How does a small helical protein grip a surface where charged side chains, greasy patches and exposed backbone lie side by side? That is the problem posed by this site on a bacterial BFN domain-containing protein, where a helix, a strand and a loop meet. Everything said here about structures and binding outcomes comes from computation, with nothing measured.

Target sequence: MNTLGIRAKPCSVIIAVYDTDRAAIINVEDIKIPKALPTPEALKYVRNSILDILREFEIEKAGLRVVESNSQTLKIRRIEIEGVIQEAFASSMLLAYFCGQISTIAVKLKMKRADFKLYVEGDKIYDSVENWNDHSKEDKEAILTALGAVHA

Starting binder, 66 residues: QRRRRFGIRFLERKLRRVEIRLEEIREFMDRRGPSEKQEREARRELDEDRYYARLLRRLMEAAKQQ

A model of the two together, with the target as the first chain:
Amino acid sequence: MNTLGIRAKPCSVIIAVYDTDRAAIINVEDIKIPKALPTPEALKYVRNSILDILREFEIEKAGLRVVESNSQTLKIRRIEIEGVIQEAFASSMLLAYFCGQISTIAVKLKMKRADFKLYVEGDKIYDSVENWNDHSKEDKEAILTALGAVHA
Amino acid sequence: QRRRRFGIRFLERKLRRVEIRLEEIREFMDRRGPSEKQEREARRELDEDRYYARLLRRLMEAAKQQ
């Protein structure tokens, strides 16, 4: 079974694919949105890209790491991208999905919220993922979300 | 050395990603009548993506010959 974790950025979408049979992250990608596309076309591009990834990797369960409710650096574009990803989940053949903030992901991973932050900052190493600190903070969030999606 | 560890499947995935980008940019240019500024940005991105696609195709051909 393959799971997908997604972390949106204002101009790109990071995806991570987890293979439960191998117990390994098999793909981490930063999907860059063409700068030339205005919002409607950029959202169409994101939707199509996510649906393609769901088919390519035969994803059964997915998770979306959404912006925190109390974020002080609210990026409207990130929220728009999160919205179209949720629509893509609903339009897909996924068996299950979730959209969650840190606390939701941490519960799915049976970890404390504070430990999630330590892992993402690189102050704690997530031992089951090779080369943990070679990944960006956003990559790490997508990876943890993909692992949490096992329990979606 | 890293190039030798990038298999054909990895290269095919990258090529598929850039081809989708090219298709979406071209469709926007053809259907929406972009402003002069949007057209300049789109042309720059098309040129960059076309160059990258050619590189990926060459790398795939080299990998198939091994």

The binder's first helix lies along the site, and its second reaches the target loop around P34. Each step makes one or more replacements in the incumbent, the best design so far, beginning with the starting binder. Replaced positions always belong to the binder.

Step 1 changes R to Q at position 17, where arginine forms salt bridges with target E29 and E56 and rests on I53. Is this predicted to strengthen or weaken binding?

Prediction: Weaken it. Glutamine keeps only a hydrogen bond to target E29. Although binder K14 now pairs with E29, this acidic patch seems to favor a positive charge at 17 itself.

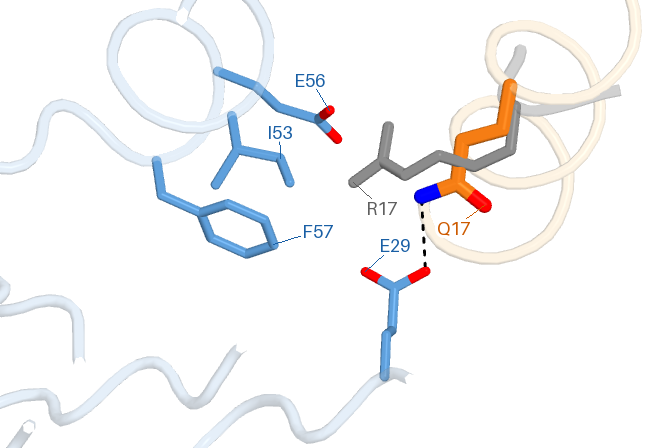
R to Q at position 17, with the old side chain gray, the new one orange, and target E29, I53, E56 and F57 blue. These views use one predicted model apiece and draw its polar contacts as dashes; the text goes by what most predictions agree on, which may be fewer bonds.

Step 2 changes E to D at position 45. The glutamate lies against target P34 and K35 and hydrogen-bonds to the backbone of K35 and A36. Does this tend to improve or spoil binding?

Prediction: It tends to spoil it. Aspartate keeps those contacts, but binder I20 leaves target Y45 and binder E41 leaves target K35. Reaching the loop with a shorter side chain may shift the binder.

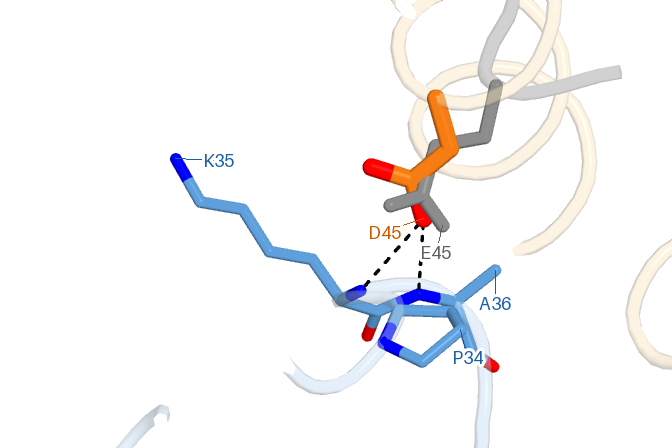
E to D at position 45, beside target P34, K35 and A36.

Step 3 changes R to Y at position 13, E to Y at 27 and E to Q at 45. R13 pairs with target E56 and touches F57, E27 pairs with target K44, and E45 holds the target loop. How would binding shift?

Prediction: It would probably not shift, so the incumbent stays. Y13 meets target E29, E56 and F57, Y27 has no steady partner, and Q45 loses the bond to target A36. Binder R17 loses its salt bridges, but new ones from binder R9 and K14 may compensate.

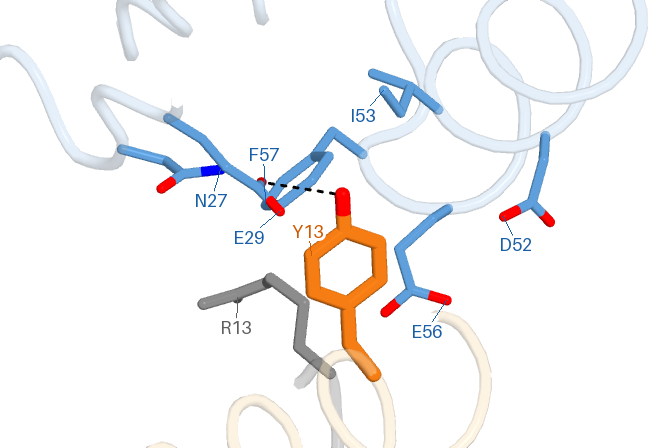
R to Y at position 13, near target E29, E56 and F57.

Step 4 changes R to M at position 21, where arginine hydrogen-bonds to the backbone of target K32 and lies against P34 and Y45. Is binding expected to strengthen or weaken?

Prediction: It is expected to weaken. Methionine keeps the packing but cannot donate that hydrogen bond, and binder E24 and E27 lose their salt bridges to target K44. Nonpolar contact alone appears insufficient here.

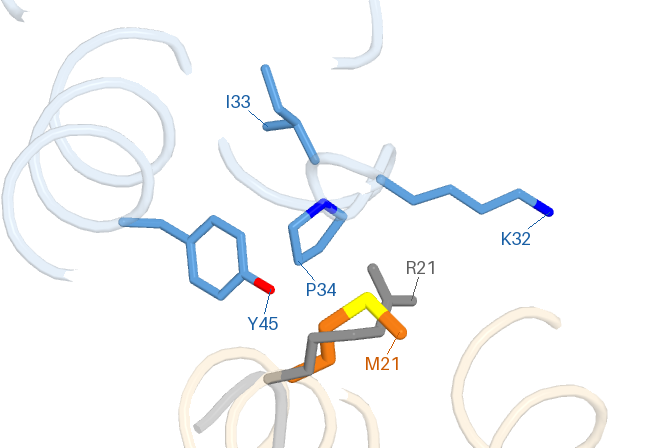
R to M at position 21, with target K32, P34 and Y45.

Step 5 changes R to M at position 17, the arginine that meets target E29, E56 and I53. Does this improve or spoil binding?

Prediction: It tends to spoil it. Methionine settles against target I31, while binder R13 picks up E29. As with glutamine, the likely cost is the missing charge between the target's carboxylates.

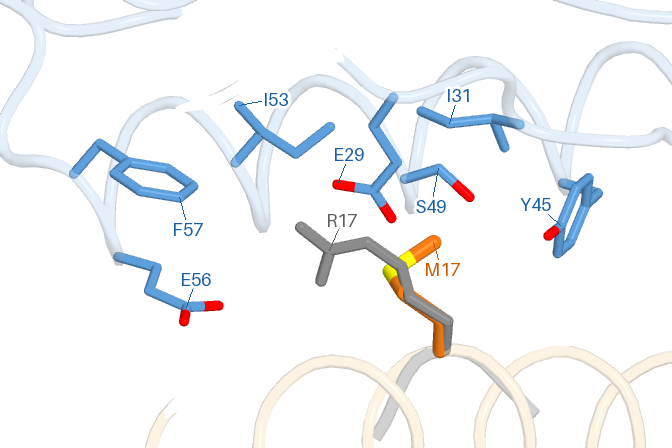
R to M at position 17, among target E29, I31, I53 and E56.

Step 6 changes R to V at position 21, whose arginine reaches target P34, Y45 and the K32 backbone. How would binding respond?

Prediction: It would likely weaken. Valine still touches target P34 and Y45, but the backbone bond disappears, as do the salt bridges of binder R16 and E24. A short, branched side chain probably lacks the reach, and it also suits a helix less well.

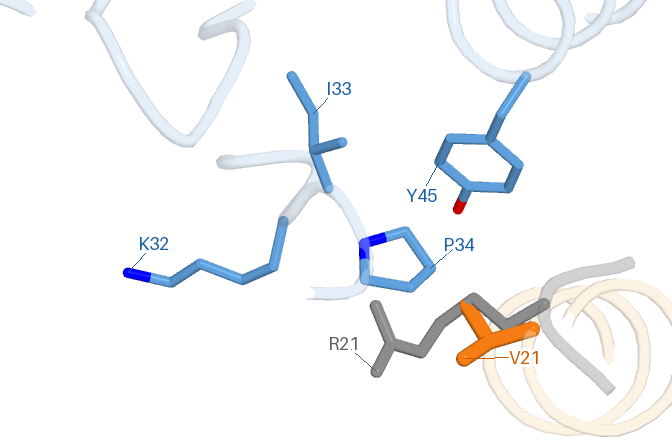
R to V at position 21, beside target K32, P34 and Y45.

Step 7 changes I to P at position 20, E to Q at 24 and F to E at 28. I20 touches target Y45, E24 meets target K44, Y45 and N48, and F28 covers target L37, P38 and E41. Is stronger or weaker binding predicted?

Prediction: Far weaker, with no reliable placement of the binder. Proline may disrupt the helix, and glutamate at 28 would face a partly greasy, partly acidic patch, but the effects cannot be separated.

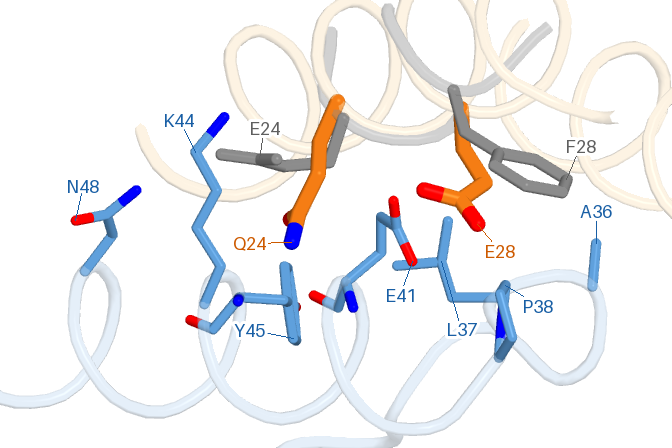
F to E at position 28 and E to Q at 24, laid onto the earlier design's pose near target L37, P38, E41, K44 and Y45.

Step 8 changes R to Q at position 13, E to K at 24 and E to Q at 45. The old residues engage target E56, K44 and the loop backbone, respectively. Does the combination help or harm binding?

Prediction: It harms it greatly, and no dependable bound arrangement emerges. Repulsion between binder K24 and target K44 is one plausible contributor, and the lost charge at 13 is another.

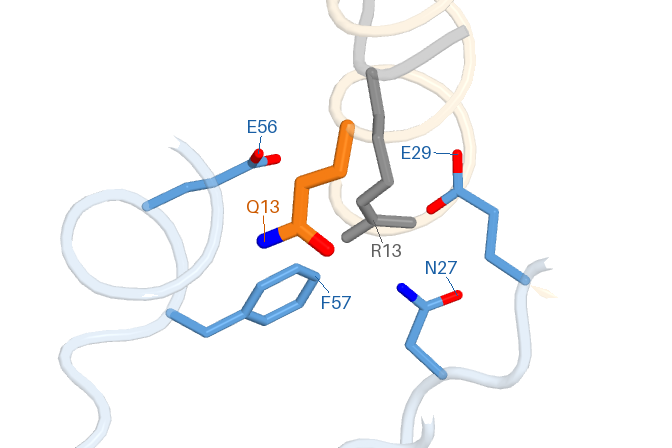
R to Q at position 13, with target N27, E29, E56 and F57.

Step 9 changes R to Q at position 21, where arginine contacts target K32, P34 and Y45. How would binding shift?

Prediction: It would likely weaken. Glutamine preserves the packing and backbone bond and even adds a hydrogen bond to target Y45, so the contacts do not explain the loss. Taken with methionine and valine, it suggests that arginine's charge or length matters.

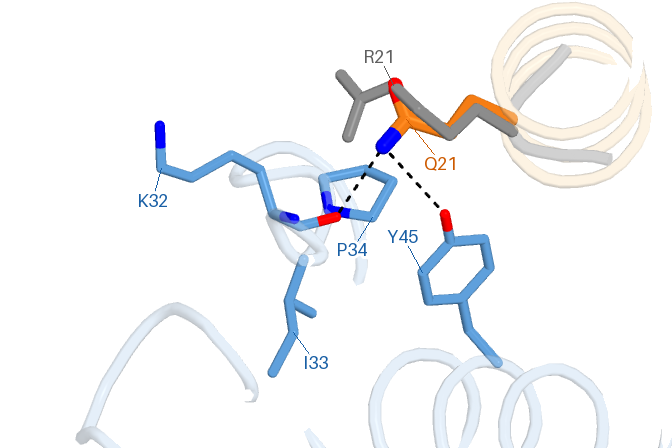
R to Q at position 21, near target K32, P34 and Y45.

Step 10 changes I to N at position 20, where isoleucine leans on target Y45. Is this predicted to strengthen or weaken binding?

Prediction: Neither; binding stays about the same, and the incumbent remains. Asparagine only grazes target Y45 and D52, and binder R16 loses its salt bridge to D52. The isoleucine apparently contributes little.

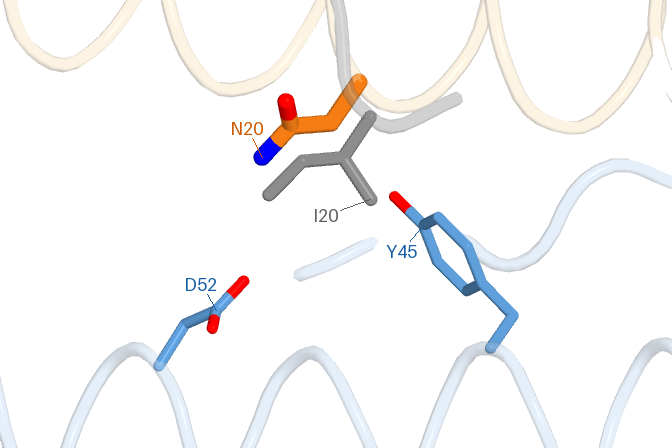
I to N at position 20, beside target Y45 and D52.

Step 11 changes I to T at position 25, E to R at 27 and E to K at 45. I25 touches target P34, E27 pairs with target K44, and E45 bonds to the target loop. Does this tend to improve or spoil binding?

Prediction: It spoils it badly, leaving the binder's placement uncertain. The charge reversals would put positive groups near target K44 and K35, a possible cause, though no replacement is isolated.

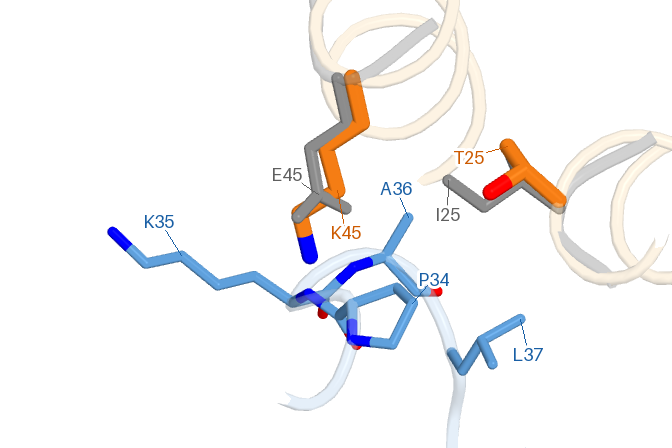
E to K at position 45 and I to T at 25, laid onto the earlier design's pose beside target P34, K35, A36 and L37.

Step 12 changes I to M at position 20, E to A at 24 and I to L at 25. The isoleucines touch target Y45 and P34, respectively, and E24 meets target K44, Y45 and N48. How would binding change?

Prediction: It would probably strengthen, and this variant becomes the incumbent, with all its replacements carried forward. M20 lies along target N48, S49 and D52, A24 sits against target Y45, and L25 keeps target P34. A better fit along the target helix may outweigh the lost polar contacts at 24, but the credit belongs to the set.

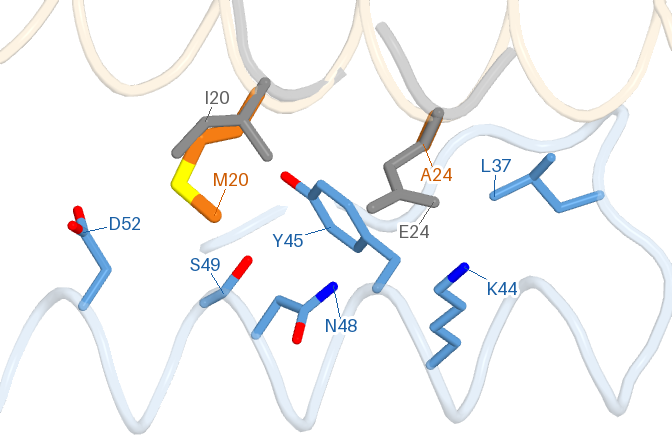
I to M at position 20 and E to A at 24, with target K44, Y45, N48, S49 and D52.

Step 13 changes R to K at position 16, R to E at 21 and E to Q at 45. R16 pairs with target D52 and touches E56, while R21 and E45 bond to the target backbone. Is binding expected to strengthen or weaken?

Prediction: It is expected to weaken sharply. K16 keeps its salt bridge and Q45 its backbone bonds, but E21 loses the bond to target K32, and binder R17 leaves target I53. Given the earlier results at 21, the charge reversal there is the leading suspect.

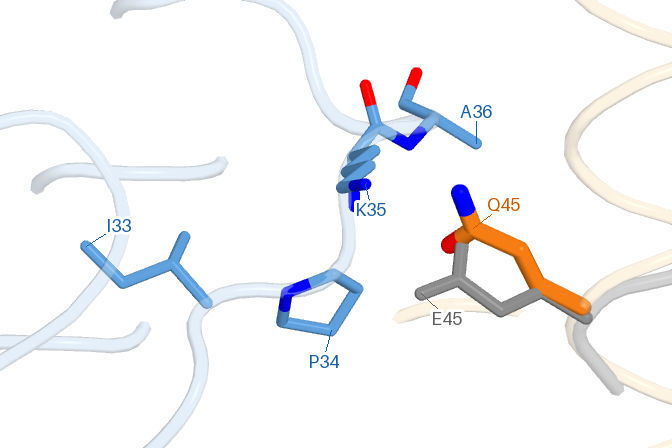
E to Q at position 45, near target P34, K35 and A36.

Step 14 changes D to Y at position 49, a second-helix residue with no lasting target contact. Does this improve or spoil binding?

Prediction: It seems to do neither, and the replacement is not kept. Binder R21 gains a hydrogen bond to target Y45 and binder L25 reaches target L37, but the tyrosine finds no partner, which may be why little changes.

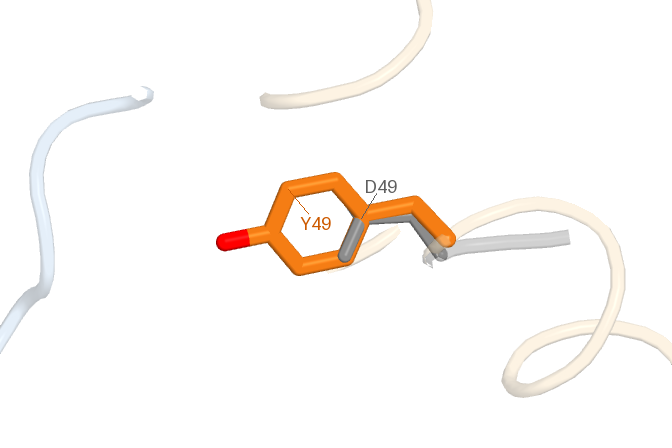
D to Y at position 49, with no target residue close enough to draw.

Step 15 changes R to E at position 16, R to Q at 31 and E to K at 45. R16 meets target D52 and E56, R31 brushes target E41, and E45 holds the target loop. How would binding shift?

Prediction: It would likely weaken greatly. E16 sits near the like charge of target E56, Q31 and K45 have no steady partners, and binder R21 loses its backbone bond. Repulsion and release of the loop may both contribute.

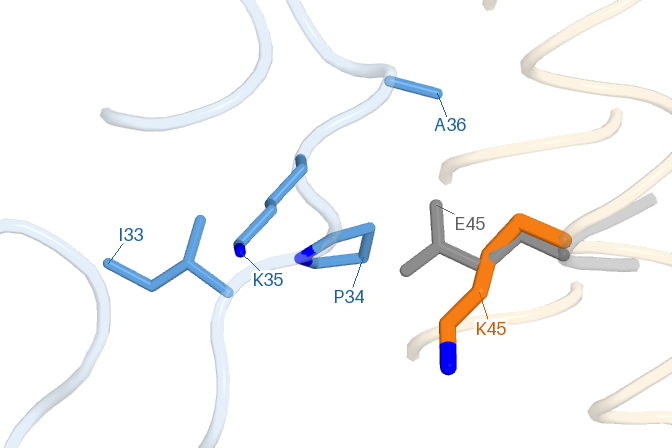
E to K at position 45, with target P34, K35 and A36.

Step 16 changes F to Y at position 28, whose ring covers target L37, P38 and E41. Is this predicted to strengthen or weaken binding?

Prediction: Neither, so the incumbent keeps phenylalanine. Tyrosine covers the same residues, and binder L25 gains contact with target L37. The ring probably does the work, with the hydroxyl adding little.

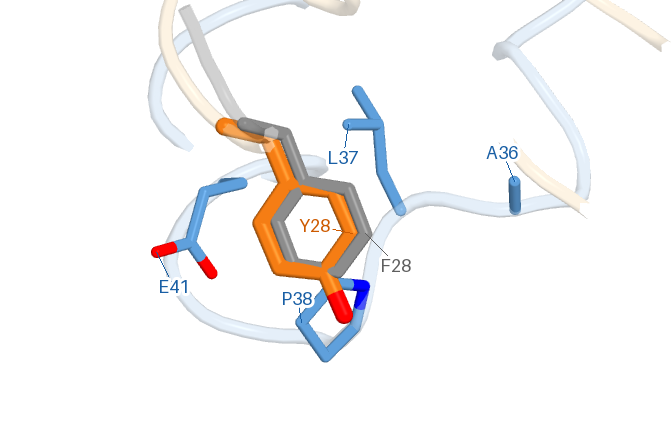
F to Y at position 28, beside target L37, P38 and E41.

Step 17 changes R to Y at positions 16 and 31, and E to Y at 45. R16 pairs with target D52, R31 skims target E41, and E45 bonds to the backbone of target K35 and A36. Does this help or harm binding?

Prediction: It harms it severely. Y16 offers target D52 only a hydrogen bond, and Y31 makes no stable contact. The binder's Y45 touches the loop without bonding to it, and binder R21 loses its bond to target K32. These polar losses together probably explain the drop.

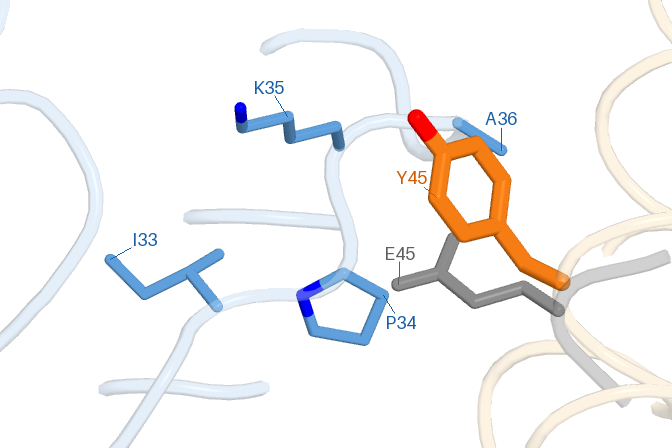
E to Y at position 45, near target P34, K35 and A36.

Step 18 changes G to R at position 33, in the loop between the binder's helices, where glycine has no steady target contact. How would binding shift?

Prediction: It would probably strengthen, and the variant becomes the incumbent. Arginine makes no steady contact either, so the contacts do not explain the gain. Replacing glycine might stiffen the binder's loop.

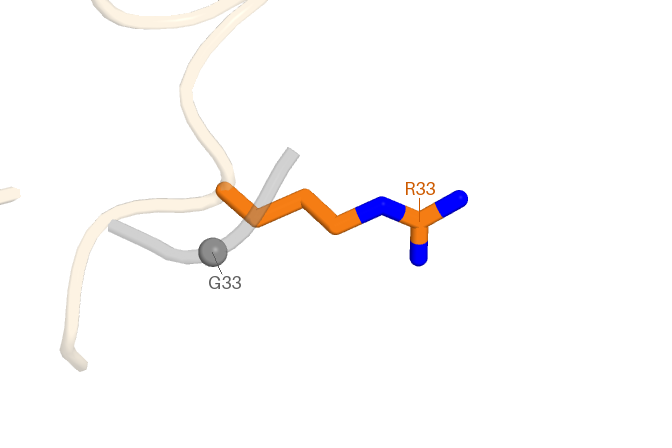
G to R at position 33, with no target residue within drawing range.

The best design overall carries M20, A24, L25 and R33. It is predicted to bind far better than the starting binder, with a confidently modelled interface.

Final sequence: QRRRRFGIRFLERKLRRVEMRLEALREFMDRRRPSEKQEREARRELDEDRYYARLLRRLMEAAKQQ

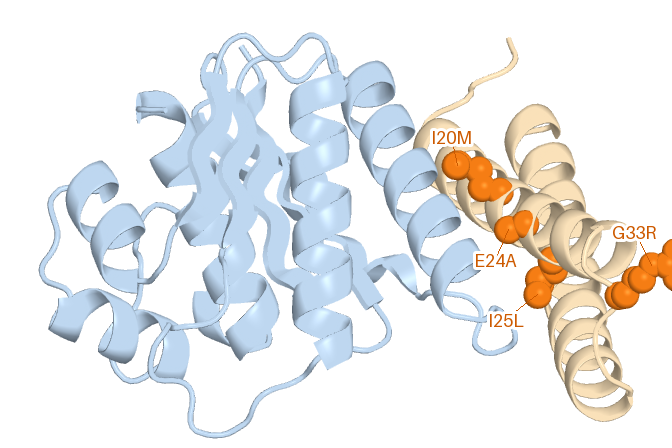
The final complex, with the target pale blue, the binder pale orange, and side chains that differ from the start as orange spheres.

The predictions favor a positive face toward target E29, D52 and E56, supplied by binder R13, R16 and R17, with the clearest evidence for R17. At the target's K32 to A36 segment, they favor long side chains that bond to backbone: arginine at binder position 21 and glutamate at 45. They also favor nonpolar packing from binder M20, A24 and L25 as a set, accept either phenylalanine or tyrosine at 28 over target L37 and P38, and prefer arginine to glycine at 33 for reasons that remain unclear.

They disfavor the neutral replacements tried at binder positions 17 and 21, and a shorter acid at 45. On the less direct evidence of combined replacements, they also argue against proline within the first helix, an acid at 28, and reversed charges at 16, 21, 24, 27 or 45.